# Nanobody replacements against a cytochrome P460 family protein

The target is a cytochrome P460 family protein from Novosphingobium sp.

Target sequence: MVMTCALAGLGMTSIGVTDPAASNFGPARLAARPVAASRSAAALSFTADGRAIAPPGYRDWPFLTAGIDMNYDATVGQPGAHVFDNVFVDPAALRAFRRTGRWPEGAVLVKESRDGLTKGSINKSGQFQGEAVTDLELHVKDTRRFGGWAFFSVSPGQPARARPPSDDCYACHGAHGAVDSTFVQFYPTLIGVARAKHTLAPEYRQSAAGTGG

Starting nanobody (VHH), numbered sequentially rather than by an antibody scheme: EVQLQASGGGLVQAGGSLRLSCAASGRTDSIYRTAWFRQAPGKEREFVTAIRWNSGLTSYTDSVKGRFTISRDNAKNTVYLEMNSLKPEDTAVYYCATRAGFGQVSVRDAGGYDYWGQGTQVTVSS

A model of the two together, with the target as the first chain:
Amino acid sequence: MVMTCALAGLGMTSIGVTDPAASNFGPARLAARPVAASRSAAALSFTADGRAIAPPGYRDWPFLTAGIDMNYDATVGQPGAHVFDNVFVDPAALRAFRRTGRWPEGAVLVKESRDGLTKGSINKSGQFQGEAVTDLELHVKDTRRFGGWAFFSVSPGQPARARPPSDDCYACHGAHGAVDSTFVQFYPTLIGVARAKHTLAPEYRQSAAGTGG
Amino acid sequence: EVQLQASGGGLVQAGGSLRLSCAASGRTDSIYRTAWFRQAPGKEREFVTAIRWNSGLTSYTDSVKGRFTISRDNAKNTVYLEMNSLKPEDTAVYYCATRAGFGQVSVRDAGGYDYWGQGTQVTVSS
Repeated sequence: MVMTCALAGLGMTSIGVTDPAASNFGPARLAARPVAASRSAAALSFTADGRAIAPPGYRDWPFLTAGIDMNYDATVGQPGAHVFDNVFVDPAALRAFRRTGRWPEGAVLVKESRDGLTKGSINKSGQFQGEAVTDLELHVKDTRRFGGWAFFSVSPGQPARARPPSDDCYACHGAHGAVDSTFVQFYPTLIGVARAKHTLAPEYRQSAAGTGG
Repeated sequence: EVQLQASGGGLVQAGGSLRLSCAASGRTDSIYRTAWFRQAPGKEREFVTAIRWNSGLTSYTDSVKGRFTISRDNAKNTVYLEMNSLKPEDTAVYYCATRAGFGQVSVRDAGGYDYWGQGTQVTVSS
């Protein structure tokens, strides 16, 4: 099967801004908070045989974006049968990215998928996300373990090995990711940081030619 | 090219249990998600449950939560549906289906599944 990456034409769906920034840094010396054995400095845990453990608190991590029907295969999908993807990132990786425009070693992004529902309670039109998580994918930067980025399909209570490097996710992220094999072009609060820090991938700049839409 | 064989249906009294199997062959290394759908006479085919192959993450329609359990056996390339506390409204032909390759399609969308098994009949008597 030829690997096909669907180009996501999101249009100009800018979310309202939401950065009440200053308040989240009151006590800078919160580093006095105990850090148990560097596990909190490592956003992801592994079993002894190298399987990734789903980060149980990922919903408390910074939210980057939501997408709808973001798909590598342009031939799938039906009207009204939508999927929401919610993207979270570990807090240390976010802080490093905002400062440098680059992902640090140990960065973990989580993509949580949920089906769209059309009717419920007061909602008479549009869609909202269902309670069930239908897919949970990790994108992990760990050069020592994986030579770079690795992907994992995880669930609570079932640690997982990295997906094989031949999987479509590796090639698509490498070919189209705006920053370091990640789809920062879909993260409205970070794409400007990458531009300002000059960290956009050459392949992305050449193919996208000013991706404003 | 994944071939699916669904089996395990039968006649059972209300409150009883059945275990369905969906054995996969062919290009099974490409399976992304396996699902069970069911179709009662005169009704539309409806989603019952699904399992993400690599992670084991499961989804259930509300009417079967707590009664049905989907699982997989990697060694046999087989997905199981344990059905407990069966009710007459569970009577239907049950189909298994797979999505191959990558997929960000709704688990409930039958159009998002590439390969389908022939059905297996489940009949729940009152």

Every structure and outcome here is computed, not measured in an experiment.

## V107K and G111Q

How would you describe the impact of V107K with G111Q on binding? Strongly negative, by prediction.

In the binder's CDR3 loop, Val107 rests against target Thr134 and hydrogen-bonds through its backbone to target Asp115, while Gly111 has no consistent partner. The variant cannot be placed reliably on the target, so contacts cannot show which replacement does the harm. The starting nanobody remains the parent sequence.

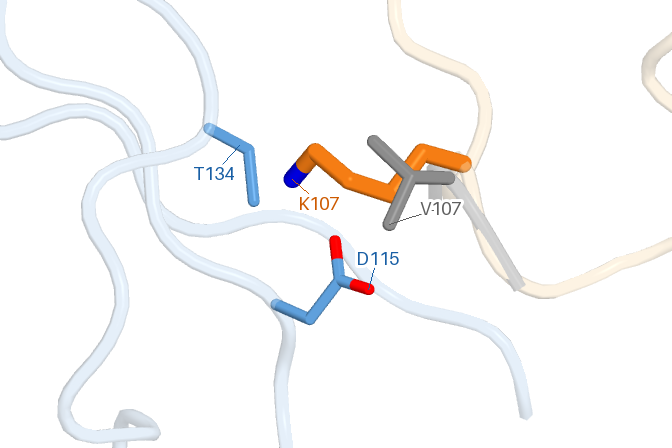
V107K is overlaid on the earlier pose near target Asp115 and Thr134, with the old side chain gray, the new one orange and target residues blue. Each close-up shows one of several predicted models, with close polar atoms joined by dashes; the description keeps to bonds found in a majority of the models.

## V107S

Does the V107S variant retain less affinity than the parent sequence? No, it is predicted to hold much more.

Binder Ser107 gives up packing against target Thr134, but keeps the backbone bond to target Asp115 and adds one from its hydroxyl. A small hydrogen-bond donor probably suits this carboxylate better than valine's methyl groups do. Among other shifts, binder Leu57 reaches target Leu136, and binder Arg72 bonds to target Gln158. V107S joins the parent sequence.

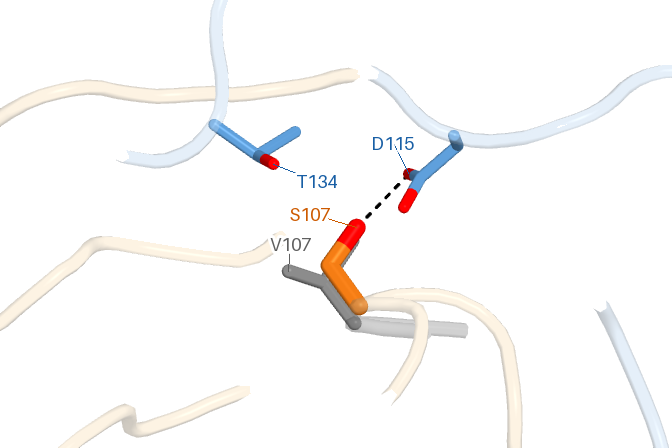
V107S is shown beside target Asp115 and Thr134.

## Q104T

How does Q104T alter the interaction with the target? It leaves the modelled strength essentially unaltered.

Binder Gln104, in CDR3, hydrogen-bonds to target Asp85 and Ser113. The shorter threonine bonds to target Lys111 instead, and the bond from binder Arg72 disappears. This polar patch seems to offer alternative partners of similar value. The parent sequence keeps glutamine.

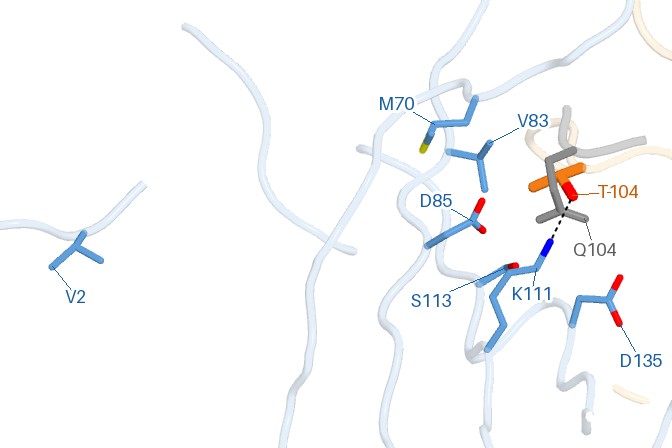
Q104T appears among target residues including Asp85, Lys111 and Ser113.

## R52K and S107N

Would a design with R52K and S107N be a stronger or a weaker candidate? Much weaker, the prediction suggests.

Binder Arg52, in CDR2, forms salt bridges with target Asp135 and Glu137 and bonds to target Ser153. Of these, lysine keeps only the Asp135 bridge, adding a bond to the target's Thr134 backbone, which binder Arg33 releases. Binder Asn107 holds target Asp115 through its backbone alone. Losing the serine hydroxyl may matter, but the replacements are not separated here. Both are dropped.

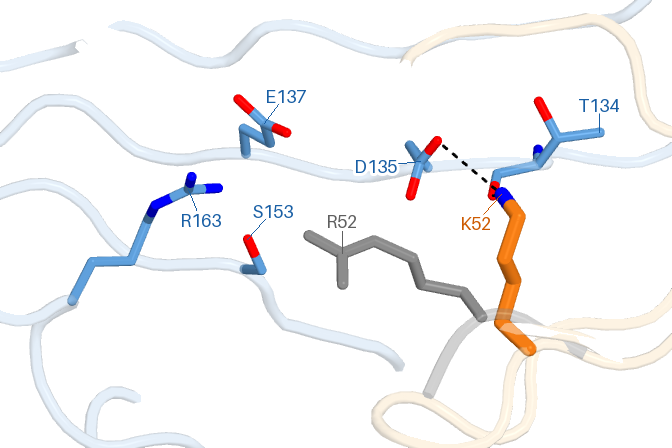
R52K is drawn with target Thr134, Asp135, Glu137, Ser153 and Arg163.

## R33S

If you were ordering the R33S variant, should you expect better or worse binding? Worse; predicted binding drops sharply.

Binder Arg33, in CDR1, donates a hydrogen bond to the backbone of target Thr134. Serine makes no lasting contact, presumably because it is too short to reach. New packing by binder Phe102, Ser106 and Asp109 does not make up the difference, and arginine stays.

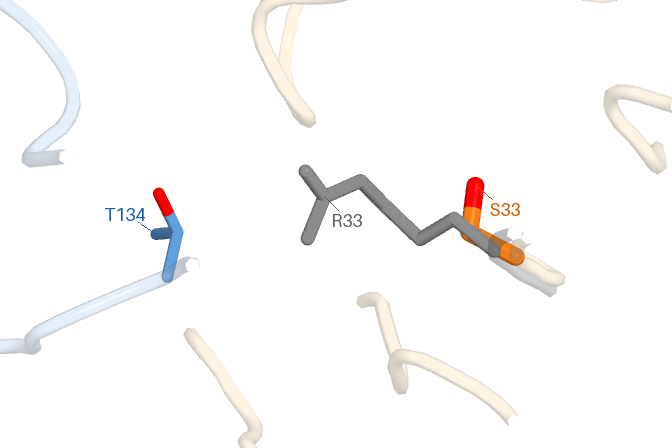
R33S is shown with target Thr134.

## R52N

What impact does R52N have on binding? Negligible, according to the prediction.

Binder Asn52 lacks arginine's salt bridges but hydrogen-bonds to target Asp135 and the target's Thr134 backbone. It also removes a positive charge from beside target Arg163, while binder Arg33 picks up a salt bridge to Asp135. These gains plausibly balance the losses, so position 52 need not be charged. With no net improvement, the parent sequence keeps Arg52.

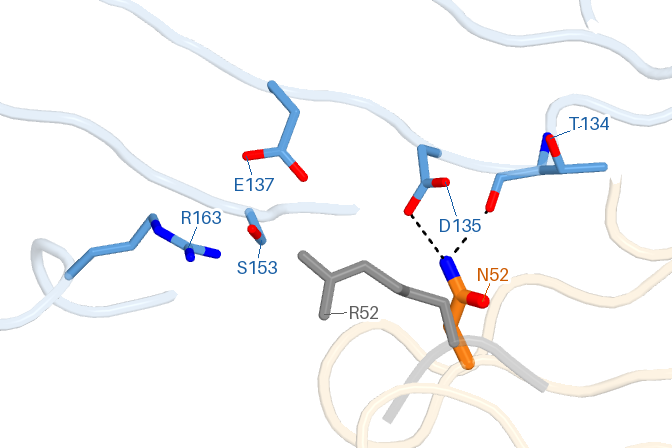
R52N appears with target Thr134, Asp135, Glu137, Ser153 and Arg163.

## F102K and G103T

Does a design with F102K and G103T retain less affinity than the parent sequence? No, its computed affinity is about the same.

In CDR3, binder Phe102 lies against target Asp168, whereas lysine sits near the like charge of target Arg163. Binder Thr103 meets target Val76, where glycine had no regular contact. The effects may cancel, or both may be small. Neither replacement is kept.

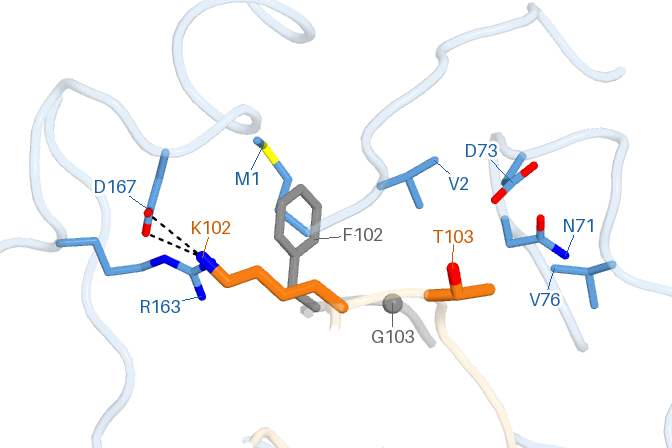
F102K and G103T are drawn with target residues including Val76 and Arg163.

## S55R and V105A

How do S55R and V105A together alter the interaction? The predicted interaction is greatly diminished.

Binder Ser55, in CDR2, nestles against target Val154 and bonds through its backbone to target Ser155. Binder Val105, in CDR3, only grazes target Val83. Neither new residue holds a contact, the pose shifts, and binder Arg52 loses its salt bridge to target Glu137. Arginine may be too large for position 55, although the alanine could contribute. Both are discarded.

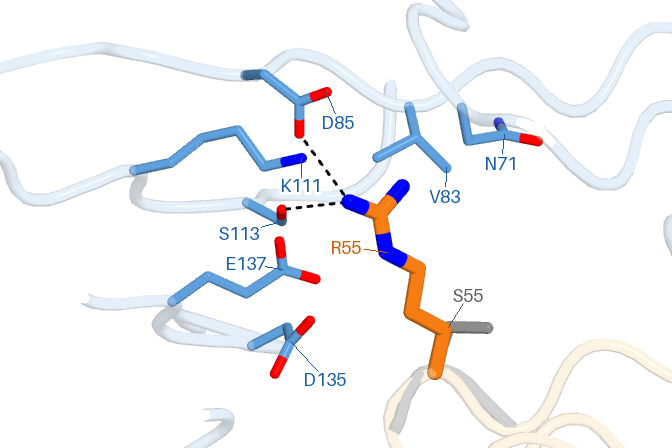
S55R is shown with the old binder overlaid on the new pose, alongside target residues including Val83, Asp135 and Glu137.

## R99V

Would R99V make a stronger or a weaker candidate? Neither; it is modelled as roughly equivalent.

Neither arginine nor valine at this CDR3 position engages the target consistently, which probably explains why so large a chemical change passes unnoticed. The bond from binder Arg72 to target Gln158 vanishes, again at no evident cost. The parent sequence is unchanged.

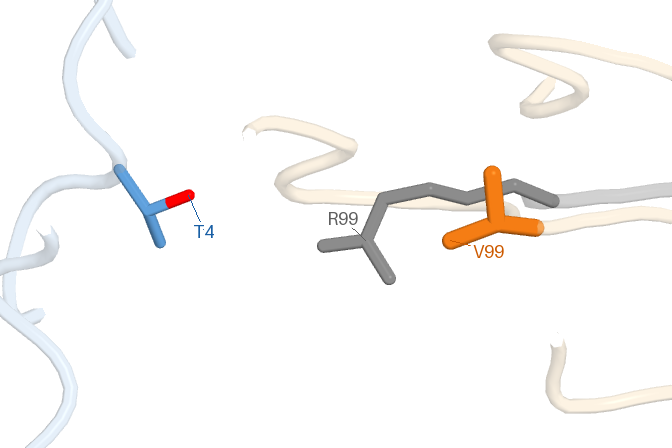
R99V appears with target Thr4.

## S106T

Suppose you are considering ordering S106T: does it bind better or worse than the parent sequence? Far worse; computed binding falls steeply.

Binder Ser106, in CDR3, fits against target Ala81 and His82, bonding to the His82 backbone and to target Asp115. Threonine keeps Ala81 and Asp115 but loses His82 entirely, and binder Asp109 slips off Ala81. The hydroxyl survives, so the likely problem is an extra methyl group in a tight space. Serine stays.

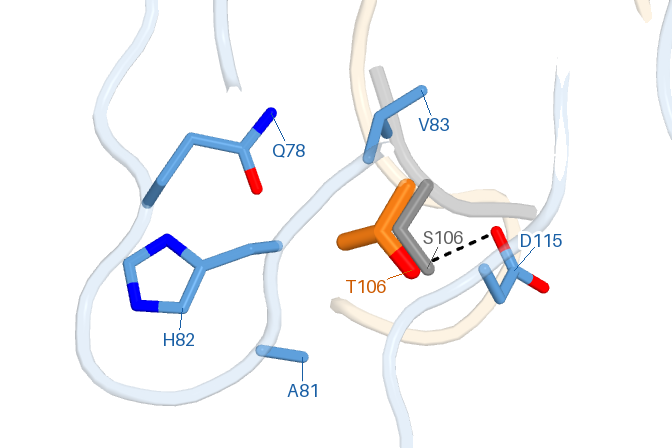
S106T is drawn among target Gln78, Ala81, His82, Val83 and Asp115.

## N54D and S55T

How would you describe the impact of N54D with S55T? Positive, the prediction indicates.

In CDR2, binder Thr55 preserves serine's contacts with target Val154 and Ser155 and adds packing against target Ser153. Binder Asp54 loses asparagine's backbone bond to target Gln158 and only brushes the surface, though its charge may complement nearby target Arg163. Elsewhere, binder Arg33 gains a salt bridge to target Asp135, binder Phe102 meets Arg163, and binder Gln104 bonds to target Lys111. Neither replacement can be credited alone, and both join V107S in the parent sequence.

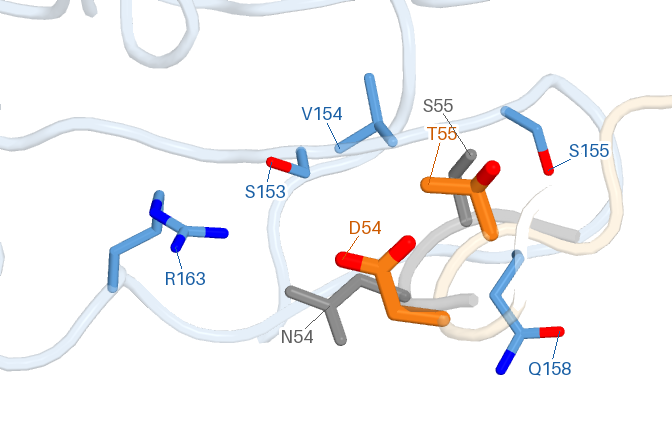
N54D and S55T are shown with target Ser153, Val154, Ser155, Gln158 and Arg163.

## D54Y and R108Y

Does a design with D54Y and R108Y retain less affinity than this new parent sequence? Yes, it is expected to retain far less.

Binder Arg108, in CDR3, lies along target Asp115 and Leu117 and forms a salt bridge with the aspartate. Tyrosine preserves the packing but cannot pair charges. In CDR2, binder Tyr54 loses even aspartate's light contacts. Binder Tyr32 and Arg33 also lose their bonds to the target's Thr134–Asp135 stretch. These polar losses plausibly explain the drop, though either replacement could be responsible. Neither is kept.

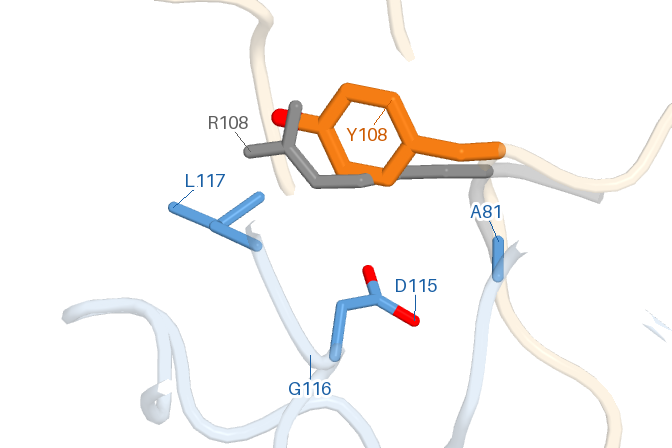
R108Y appears beside target Ala81, Asp115, Gly116 and Leu117.

## T55N

How does T55N alter the interaction? The modelled interaction is diminished.

Binder Asn55 stays against target Val154 and Ser155, even adding a hydrogen bond to the Val154 backbone, but loses threonine's packing against target Ser153. Compact packing may be worth more here than another bond, since an amide must shed water to form one. Threonine stays.

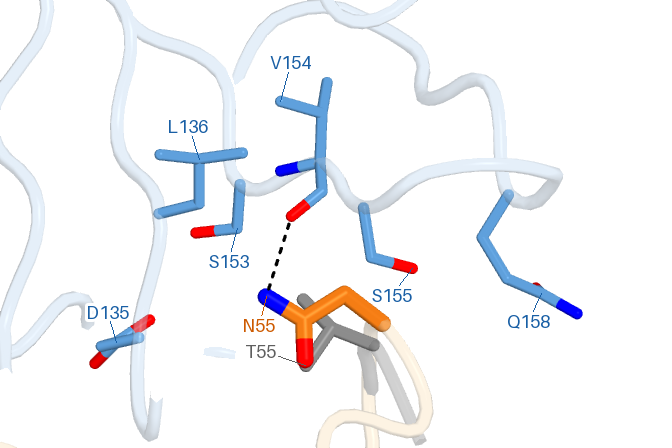
T55N is drawn with target residues including Ser153, Val154 and Ser155.

## S59Y

Would the S59Y variant be a stronger or a weaker candidate? Much weaker, as modelled.

Binder Ser59, in CDR2, skims target Asp115, Ala132 and Thr134. Tyrosine settles against Thr134, but binder Leu57 loses its contact there, and binder Phe102 parts from target Arg163. The ring may crowd a surface that is already well fitted. The parent sequence keeps serine.

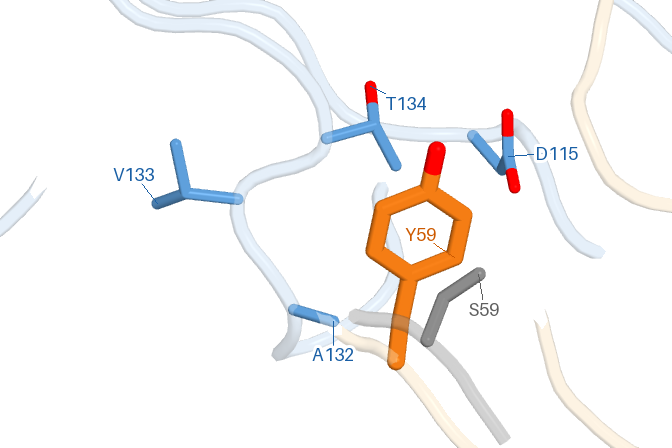
S59Y is shown near target Asp115, Ala132, Val133 and Thr134.

## T55W and S107T

Before ordering a design with T55W and S107T, would you expect better or worse binding? Worse; predicted binding drops by a wide margin.

Binder Trp55 keeps threonine's contacts and spreads onto target Gln158 and Ala160. Binder Thr107 retains serine's bonds to target Asp115 and adds packing there and against target Thr134. The visible loss is the bond from binder Arg52 to target Ser153, so the contacts do not readily explain so large a fall. Both replacements are dropped.

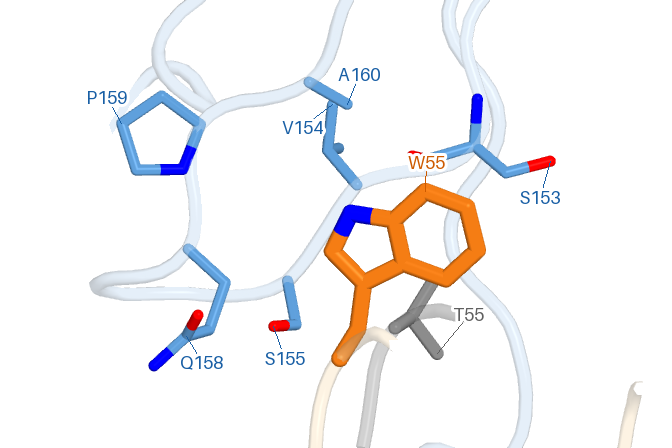
T55W appears with target Ser153, Val154, Ser155, Gln158, Pro159 and Ala160.

## L57I

What is the impact of L57I on binding? Negative, by prediction.

At this CDR2 position, leucine and isoleucine both lie against target Thr134, Asp135 and Ser155, so the contacts leave the result unexplained. Branching closer to the backbone may simply fit less comfortably. Leucine stays.

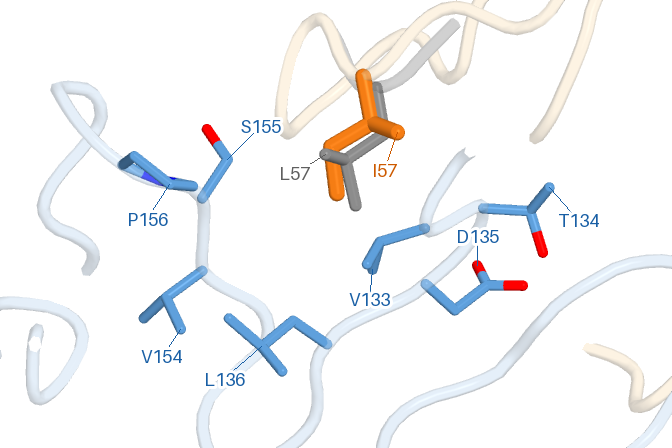
L57I is drawn among target residues including Thr134, Asp135 and Ser155.

## The design with N54D, S55T and V107S

The best design carries these three replacements. It is predicted to bind far better than the starting nanobody, and its interface is modelled with confidence.

Final sequence: EVQLQASGGGLVQAGGSLRLSCAASGRTDSIYRTAWFRQAPGKEREFVTAIRWDTGLTSYTDSVKGRFTISRDNAKNTVYLEMNSLKPEDTAVYYCATRAGFGQVSSRDAGGYDYWGQGTQVTVSS

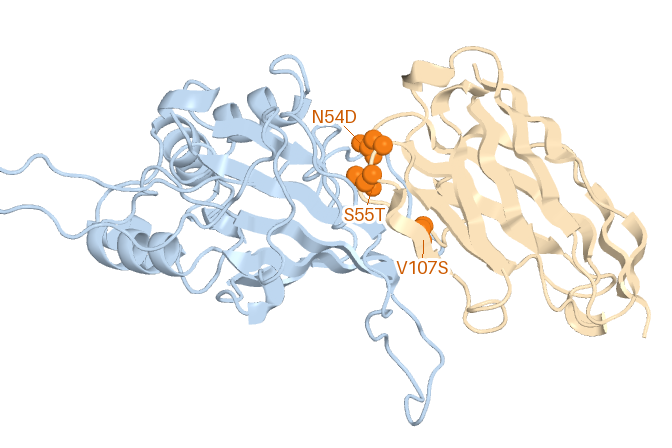
The whole final complex shows the target in pale blue and the binder in pale orange, with side chains that differ from the start as orange spheres.

## What this target wants from a binder

The predictions favor hydrogen-bond donors and positive charges around two target aspartates. At target Asp115, they favor serines at binder positions 106 and 107, with Arg108 supplying a salt bridge. Ser107 is the only improvement traced to a single replacement. At target Thr134 and Asp135, they favor the long reach of binder Arg33, supported by Tyr32 and Arg52, with Leu57 packed alongside.

Near target Ser153 to Ser155, the favored binder pair is Asp54 with a compact Thr55. There is some freedom elsewhere in the binder: asparagine serves at 52, threonine at 104, valine at 99, and lysine with threonine at 102 and 103, though none brings a gain.

The predictions argue against shortening binder Arg33 to serine, enlarging Ser59 or Ser106, and making the seemingly mild replacements T55N and L57I. Designs with large residues at binder position 54, 55 or 107 also fare poorly, though each carries a second replacement. Overall, they favor close fit and well-placed polar groups over simply adding contacts.